# A helical minibinder against a CENP-V/GFA domain

An arginine on one of the target's strands is the landmark of this site: in the starting model, acidic, amide and aromatic side chains from a single binder helix all gather around it. The target is a CENP-V/GFA domain-containing protein from Alphaproteobacteria, and the binder is an 88-residue miniprotein.

Target sequence: MNHPGGCLCGAVRFTIAADPLGARMCWCRDCQRIASGSATVNVLFPEEAVSITGDLGLFTMIADSGNTVERGFCKVCGSQIYSRTVTPTGLPMRVRAGTLDNPELCPPTAAIWTESAPSWAPIPEGMPKHPKGPPPV

Starting binder sequence: GKLEKKVANEAKKAYKKMSKKEKKRAREIVWEAAFNLAESNSAETIAKIADHMREHMKKAGVDASKLSDKEVLNVIIFLYRYIIIELK

Modelled complex:
């Protein structure tokens, strides 16, 4: 199991030594700012399985929960690569689906934060939609 | 903290004693909790995840009622890493 990917310009590359845990679309306003008019589509992997090389930039925020969230991007071309929770440690890492060399690897199965989506958002008609964060089991 | 480690160890022991069918359900619960935590940045969403996990642990005979939400999150991460990604 080896899933390669990278940024637009090639300065950042990654390989992932695990199958994906799943994927969703996130329509929160932060994700819309990252995704240039759309949701982010985030494919989740065990953090330890992701190996990244190259000219990676980091942007860190403290979320409403108090969790520290880090976003990685290419310093050269600006491509958004991932986000991950760095406090607490050990959670799955969120890799941007468009950076995978195979964008069909893990299609999203639900959309979250849809109450923030603009009226024109292209959300598949039959896709489960959650107005706010992901639903509890 | 000391209490969260105790609860995590009790949950680990409970999982080890489960039947094959029960383990499959437990893995589904833990996987979904960790997945949802990884996508959650709001305190409200995290609190709901923590409450739901407390209920599941109670059904498995593990009392997490005295843990804070942050401590329950740490238990979820521990179980995810033990059960789903099989770290030891």
């Amino acid at each position: 199991m080896n899933h390669p990917g990278g940024c637009l310009c090639g300065a950042v590359r990654f390989t992932i030594a695990a199958d994906p845990l799943g994927a969703r679309m996130c329509w929160c306003r932060d994700c819309q700012r990252i995704a240039s008019g759309s949701a982010t589509v985030n494919v989740l992997f065990p953090e330890e399985a992701v190996s990244i090389t190259g000219d990676l930039g980091l942007f860190t925020m403290i979320a409403d929960s108090g969790n520290t969230v880090e976003r990685g991007f290419c310093k050269v071309c600006g491509s958004q690569i991932y986000s991950r929770t760095v406090t607490p440690t050990g959670l799955p890492m969120r890799v941007r689906a468009g950076t995978l060399d195979n964008p069909e690897l893990c299609p999203p199965t639900a959309a979250i934060w849809t109450e923030s989506a603009p009226s024109w958002a292209p959300i598949p008609e039959g896709m489960p939609k959650h107005p706010k964060g992901p639903p509890p089991v | 903290g000391k209490l969260e480690k105790k609860v995590a160890n009790e949950a680990k022991k409970a999982y080890k004693k489960m039947s094959k069918k029960e383990k499959k359900r437990a893995r589904e619960i833990v996987w979904e909790a960790a997945f949802n935590l990884a996508e959650s940045n709001s305190a409200e969403t995290i609190a709901k995840i923590a409450d739901h996990m407390r209920e599941h642990m109670k059904k498995a005979g593990v009392d997490a009622s005295k843990l804070s939400d942050k401590e329950v999150l740490n238990v979820i991460i521990f179980l995810y890493r033990y059960i789903i990604i099989e770290l030891k």

Every structure here is modelled, and every verdict on binding is a prediction drawn from that model, not a measurement.

The landmark arginine is target R24, met by E32, F35, N36 and E39 from the binder's second helix. The loop after that helix lies against target D64 and S65. The binder's third helix holds the target's C-terminal tail, and its fourth covers the target loop from P88 to P92. Each mutant carries one substitution and is compared with the incumbent, the best design up to that point.

## The target loop from P88 to P92

A34→F, in the binder's second helix, decreases predicted affinity. The alanine only grazes target L91 and P92, whereas the phenylalanine rests against both, and the backbone of binder S40 gains a hydrogen bond to target N67. However, binder E32 loses its salt bridge with target R24, binder F35 leaves target A23, and binder Y80 leaves target L21. The ring probably makes room for itself by displacing its neighbours, at a cost greater than its own contribution.

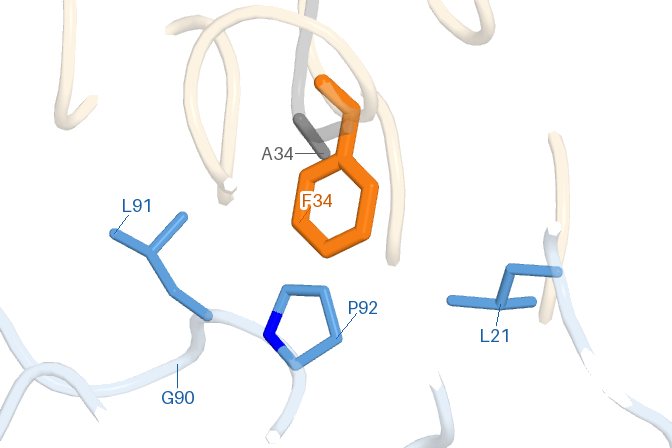
Binder A34→F beside target L21, G90, L91 and P92, with the old side chain in gray, the new one in orange and target residues in blue. Throughout, dashed lines are the polar contacts of just the one model drawn; some don't hold up in repeat predictions, and the text doesn't count them.

With L73→Q, in the fourth helix, the modelled interaction gets stronger. The leucine has no lasting contact with the target, while the glutamine hydrogen bonds to target N67 and lies against target P88. Glutamine seems to suit this spot because its methylene groups can meet a proline ring while its amide reaches a polar partner. This mutant becomes the incumbent.

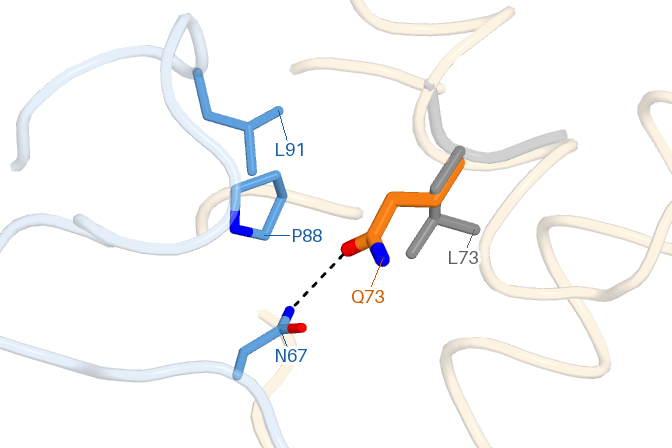
Binder L73→Q with target N67, P88 and L91.

## The target's tail and W113

H52→W, in the third helix, leaves predicted affinity about where it was. The histidine sits against target P136 and hydrogen bonds to the backbone of target V137. Tryptophan keeps the proline contact but gives up the bond. Its broader ring may compensate, since aromatic faces pair well with proline. The incumbent keeps H52.

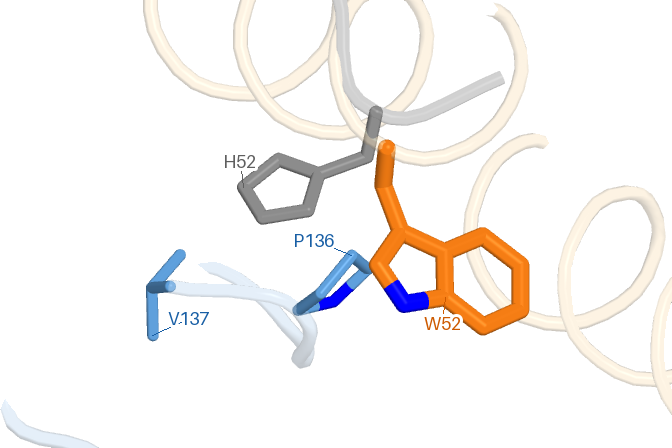
Binder H52→W next to target P136 and V137.

S42→N, in the loop between the second and third helices, makes no appreciable difference to the modelled interaction. Both side chains lean on target W113. Nearby, binder A43 gains contact with target S65, while binder N41 loses its backbone hydrogen bond to target D64. These small shifts may offset each other, and the substitution is not kept.

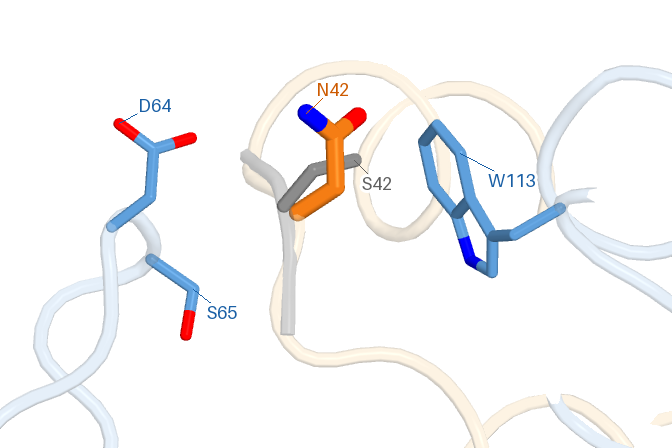
Binder S42→N with target D64, S65 and W113.

For S42→T, predicted affinity also holds level. Threonine retains the hydroxyl and adds a methyl group, but it meets target W113 as serine does and finds no new partner. The position appears indifferent among these small polar side chains, and S42 stays.

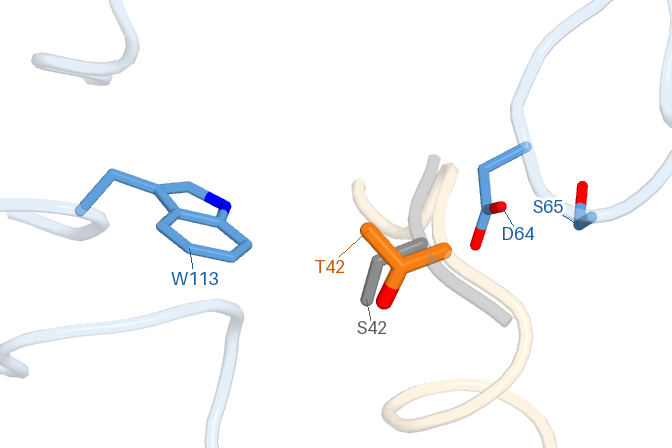
Binder S42→T with target D64, S65 and W113.

I29→V, in the second helix, leaves the modelled interaction essentially unchanged. Neither residue touches the target consistently, so shortening the side chain by a carbon probably removes nothing the interface uses. The incumbent retains I29.

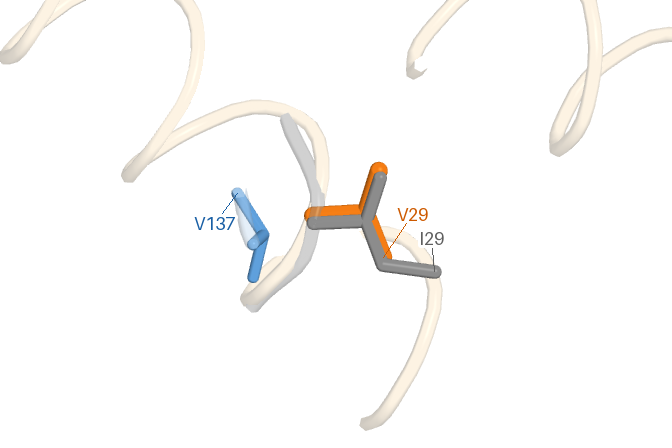
Binder I29→V shown with target V137.

## The surface around target P92

With A38→L, near the end of the second helix, predicted affinity decreases sharply. The alanine fits against target P92, and its backbone hydrogen bonds to target R94. Leucine contacts target L44, P92 and R94, but lacks that bond. Next door, binder E39 loses its salt bridge with target R24 and its packing against target R24 and L44, pairing with target R94 instead. Binder R81 also gains a hydrogen bond to the backbone of target G90. The likely problem is crowding: leucine takes up space at the centre of the interface and forces the neighbouring acid away from R24. A38 stays.

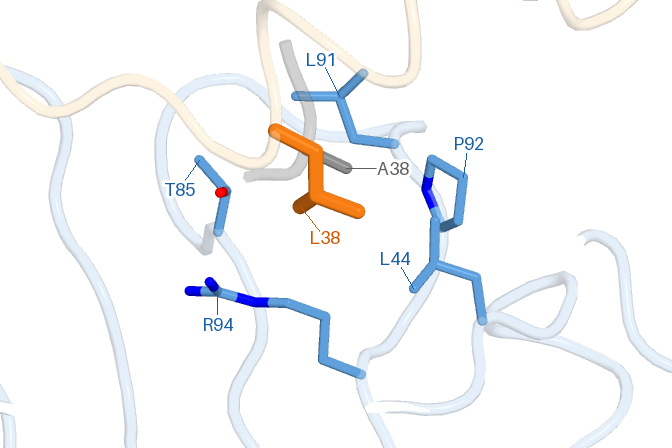
Binder A38→L among target L44, T85, L91, P92 and R94.

Y80→S, in the fourth helix, makes the modelled interaction weaker. The tyrosine spans target L21 and P92, whereas serine makes no persistent contact with the target. Removing the ring presumably leaves this nonpolar patch uncovered, and the incumbent keeps Y80. Thus the same target proline borders one binder position that prefers the smaller side chain tried and another that prefers the larger.

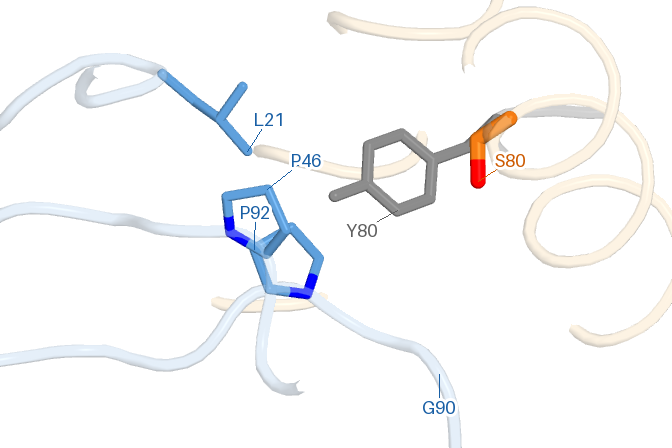
Binder Y80→S with target L21, P46, G90 and P92.

## Polar contacts at target K132, S65 and R24

Predicted affinity is much the same after E44→Q, early in the third helix. The glutamate forms a salt bridge with target K132, and the neutral glutamine has no regular partner on the target. Ion pairs exposed to water often contribute little, because each charge is already well solvated, and that may be the case here. The substitution is not carried forward.

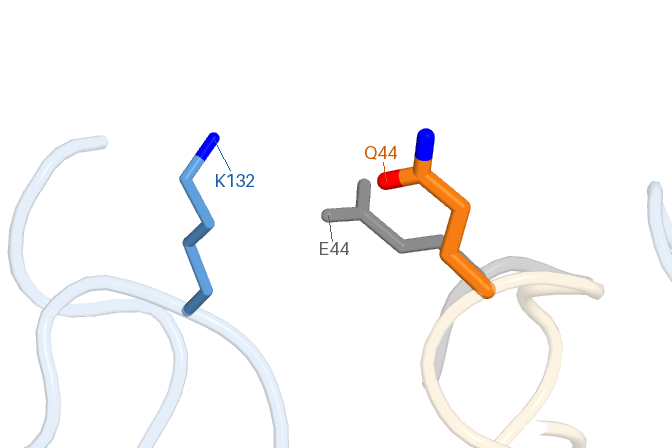
Binder E44→Q and target K132.

N41→S, in the binder loop, has little effect on the modelled interaction. Serine gives up the asparagine's contact with target A63 but preserves the hydrogen bonds to target D64 and S65. Those bonds come from the binder's main chain, which probably explains why a shorter side chain serves about as well. N41 remains.

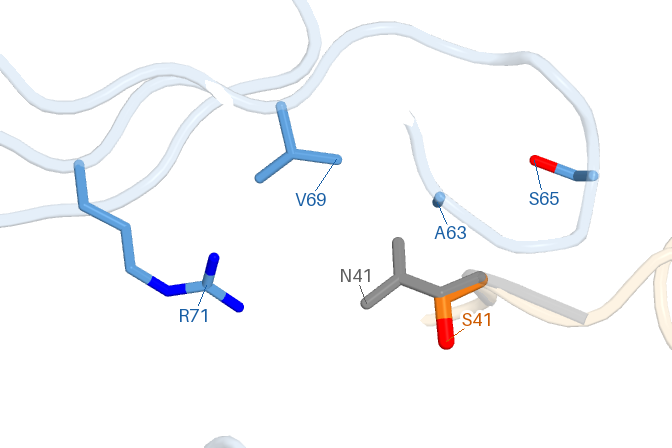
Binder N41→S with target A63, S65, V69 and R71.

With E32→S, in the second helix, predicted affinity stays roughly constant. Serine still touches target V137, but the salt bridge with target R24 is gone, as is the contact between binder T45 and target G133. Because R24 has other partners in binder N36 and E39, this acid may be redundant. The incumbent keeps E32.

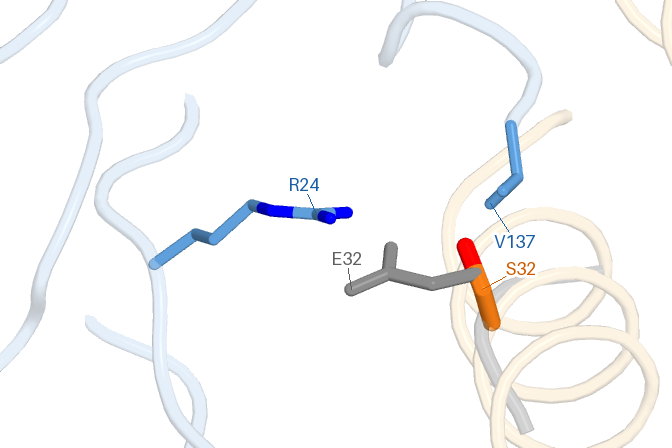
Binder E32→S with target R24 and V137.

## The target's strand face and its margins

W31→Y, in the second helix, leaves the modelled interaction about as strong as before. In the incumbent, the tryptophan lies against target L21, without the hydrogen bond to its backbone seen in the starting model. Tyrosine makes both the contact and the bond. That brings no evident benefit, perhaps because the bond only replaces one to water, and tyrosine is not adopted.

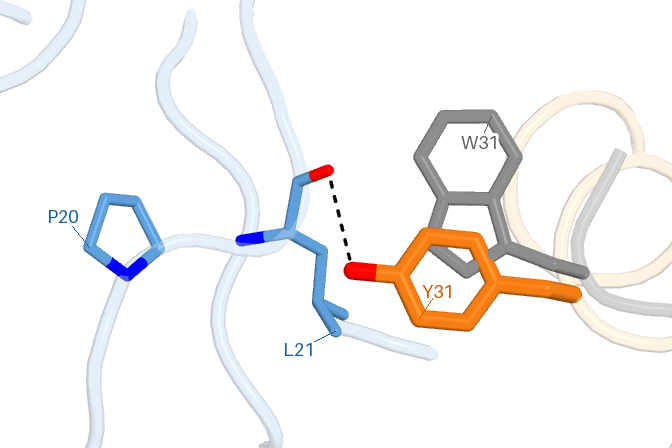
Binder W31→Y beside target P20 and L21.

E39→D, at the end of the second helix, increases predicted affinity. The glutamate lies along target R24, L44 and I112 and forms a salt bridge with R24 alone. Aspartate keeps the I112 contact, sheds the other packing, and pairs with both target R24 and R94.

The surroundings adjust as well. Binder A43 settles against target D64 and S65, binder A38 loses its backbone hydrogen bond to target R94, and binder N41 loses its backbone-to-backbone bonds with target D64 and S65. The shorter acid plausibly holds its charge where both arginines can share it, outweighing those losses. D39 joins Q73 in the incumbent.

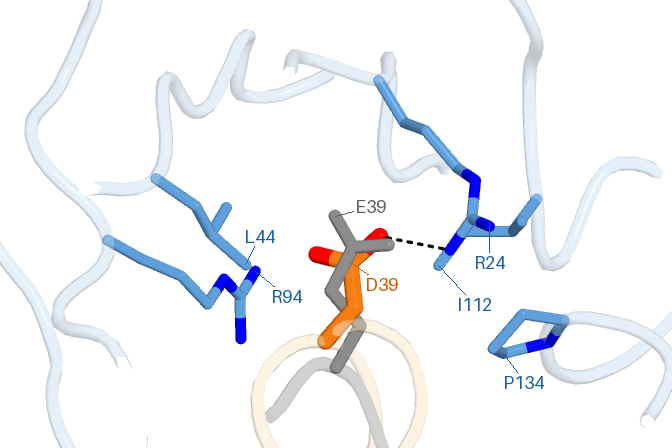
Binder E39→D among target R24, L44, R94, I112 and P134.

W31→L, in the second helix, makes the modelled interaction stronger. Leucine rests against target L21 just as tryptophan does, and binder H52 gains packing against target V137. A compact aliphatic side chain may fit here more easily than either aromatic ring, though the contacts do not fully explain the gain. L31 is carried forward with D39 and Q73.

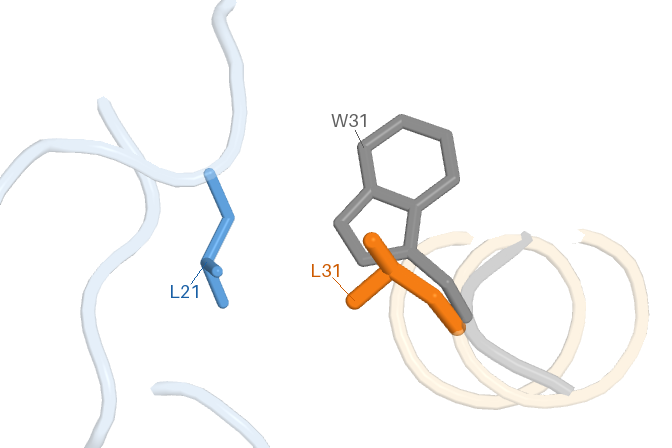
Binder W31→L beside target L21.

With R81→E, in the fourth helix, predicted affinity decreases. The arginine forms a salt bridge with target E48, lies against target G90 and hydrogen bonds to that glycine's backbone. Glutamate merely brushes G90. The binder loop also shifts: N41 regains contact with target A63 and backbone bonds with target D64 and S65 but loses its bond to target N67, while binder S40 lets go of target W113 and P134. The simplest reading is that charge reversal replaces attraction to E48 with repulsion, although the loss of arginine's reach may matter too. R81 stays.

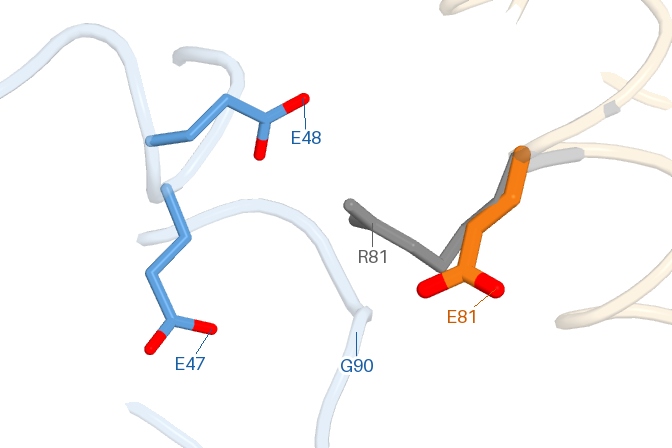
Binder R81→E with target E47, E48 and G90.

The modelled interaction hardly changes with F35→M, in the second helix. Phenylalanine covers target L21, G22, R24 and L44, while methionine keeps only the leucines. Binder A34 gains contact with target P92, binder N41 exchanges target N67 and V69 contacts for ones with A63 and D64, and binder S40 loses its hydrogen bond to target W113. Covering the leucines may be the main job at this position, and a flexible nonpolar chain can do it. The incumbent retains F35.

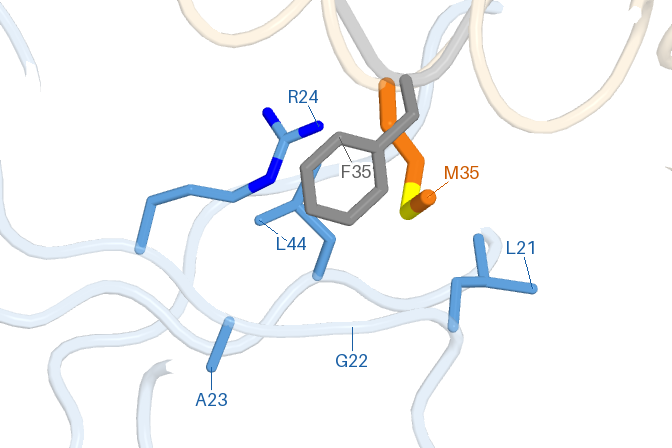
Binder F35→M with target L21, G22, A23, R24 and L44.

## The interface as a whole

The best design of the series is W31→L + E39→D + L73→Q. Its predicted affinity is far higher than that of the starting binder, and its interface is modelled with confidence.

Final binder sequence: GKLEKKVANEAKKAYKKMSKKEKKRAREIVLEAAFNLADSNSAETIAKIADHMREHMKKAGVDASKLSDKEVQNVIIFLYRYIIIELK

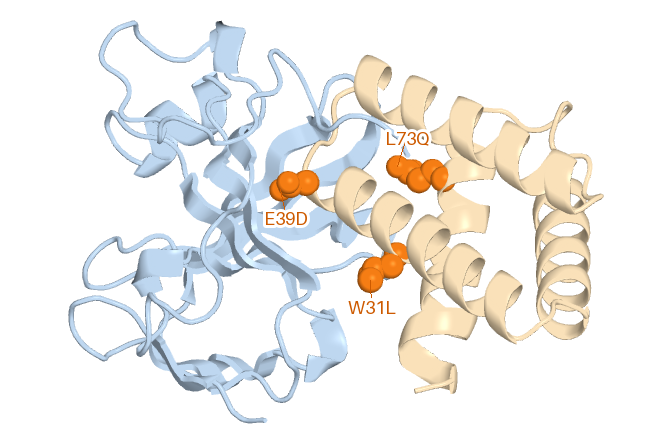
The final complex, with the target in pale blue, the binder in pale orange and the side chains of W31→L + E39→D + L73→Q as orange spheres.

The predictions favor a second helix that fits closely against the target's strands. It should carry a short acid at binder position 39 to pair with target R24 and R94, and small side chains at positions 34 and 38. Against target L21, leucine is preferred at binder position 31, and either phenylalanine or methionine serves at 35.

On the binder's fourth helix, they favor glutamine at 73 for target N67 and P88, a large side chain such as tyrosine at 80 over target P92, and arginine at 81 facing target E48. Binder positions 29, 32, 41, 42, 44 and 52 tolerate the individual substitutions tried, with no predicted gain. The changes to avoid are a much smaller residue at 80, a negative charge at 81, and added bulk at 34 or, above all, at 38.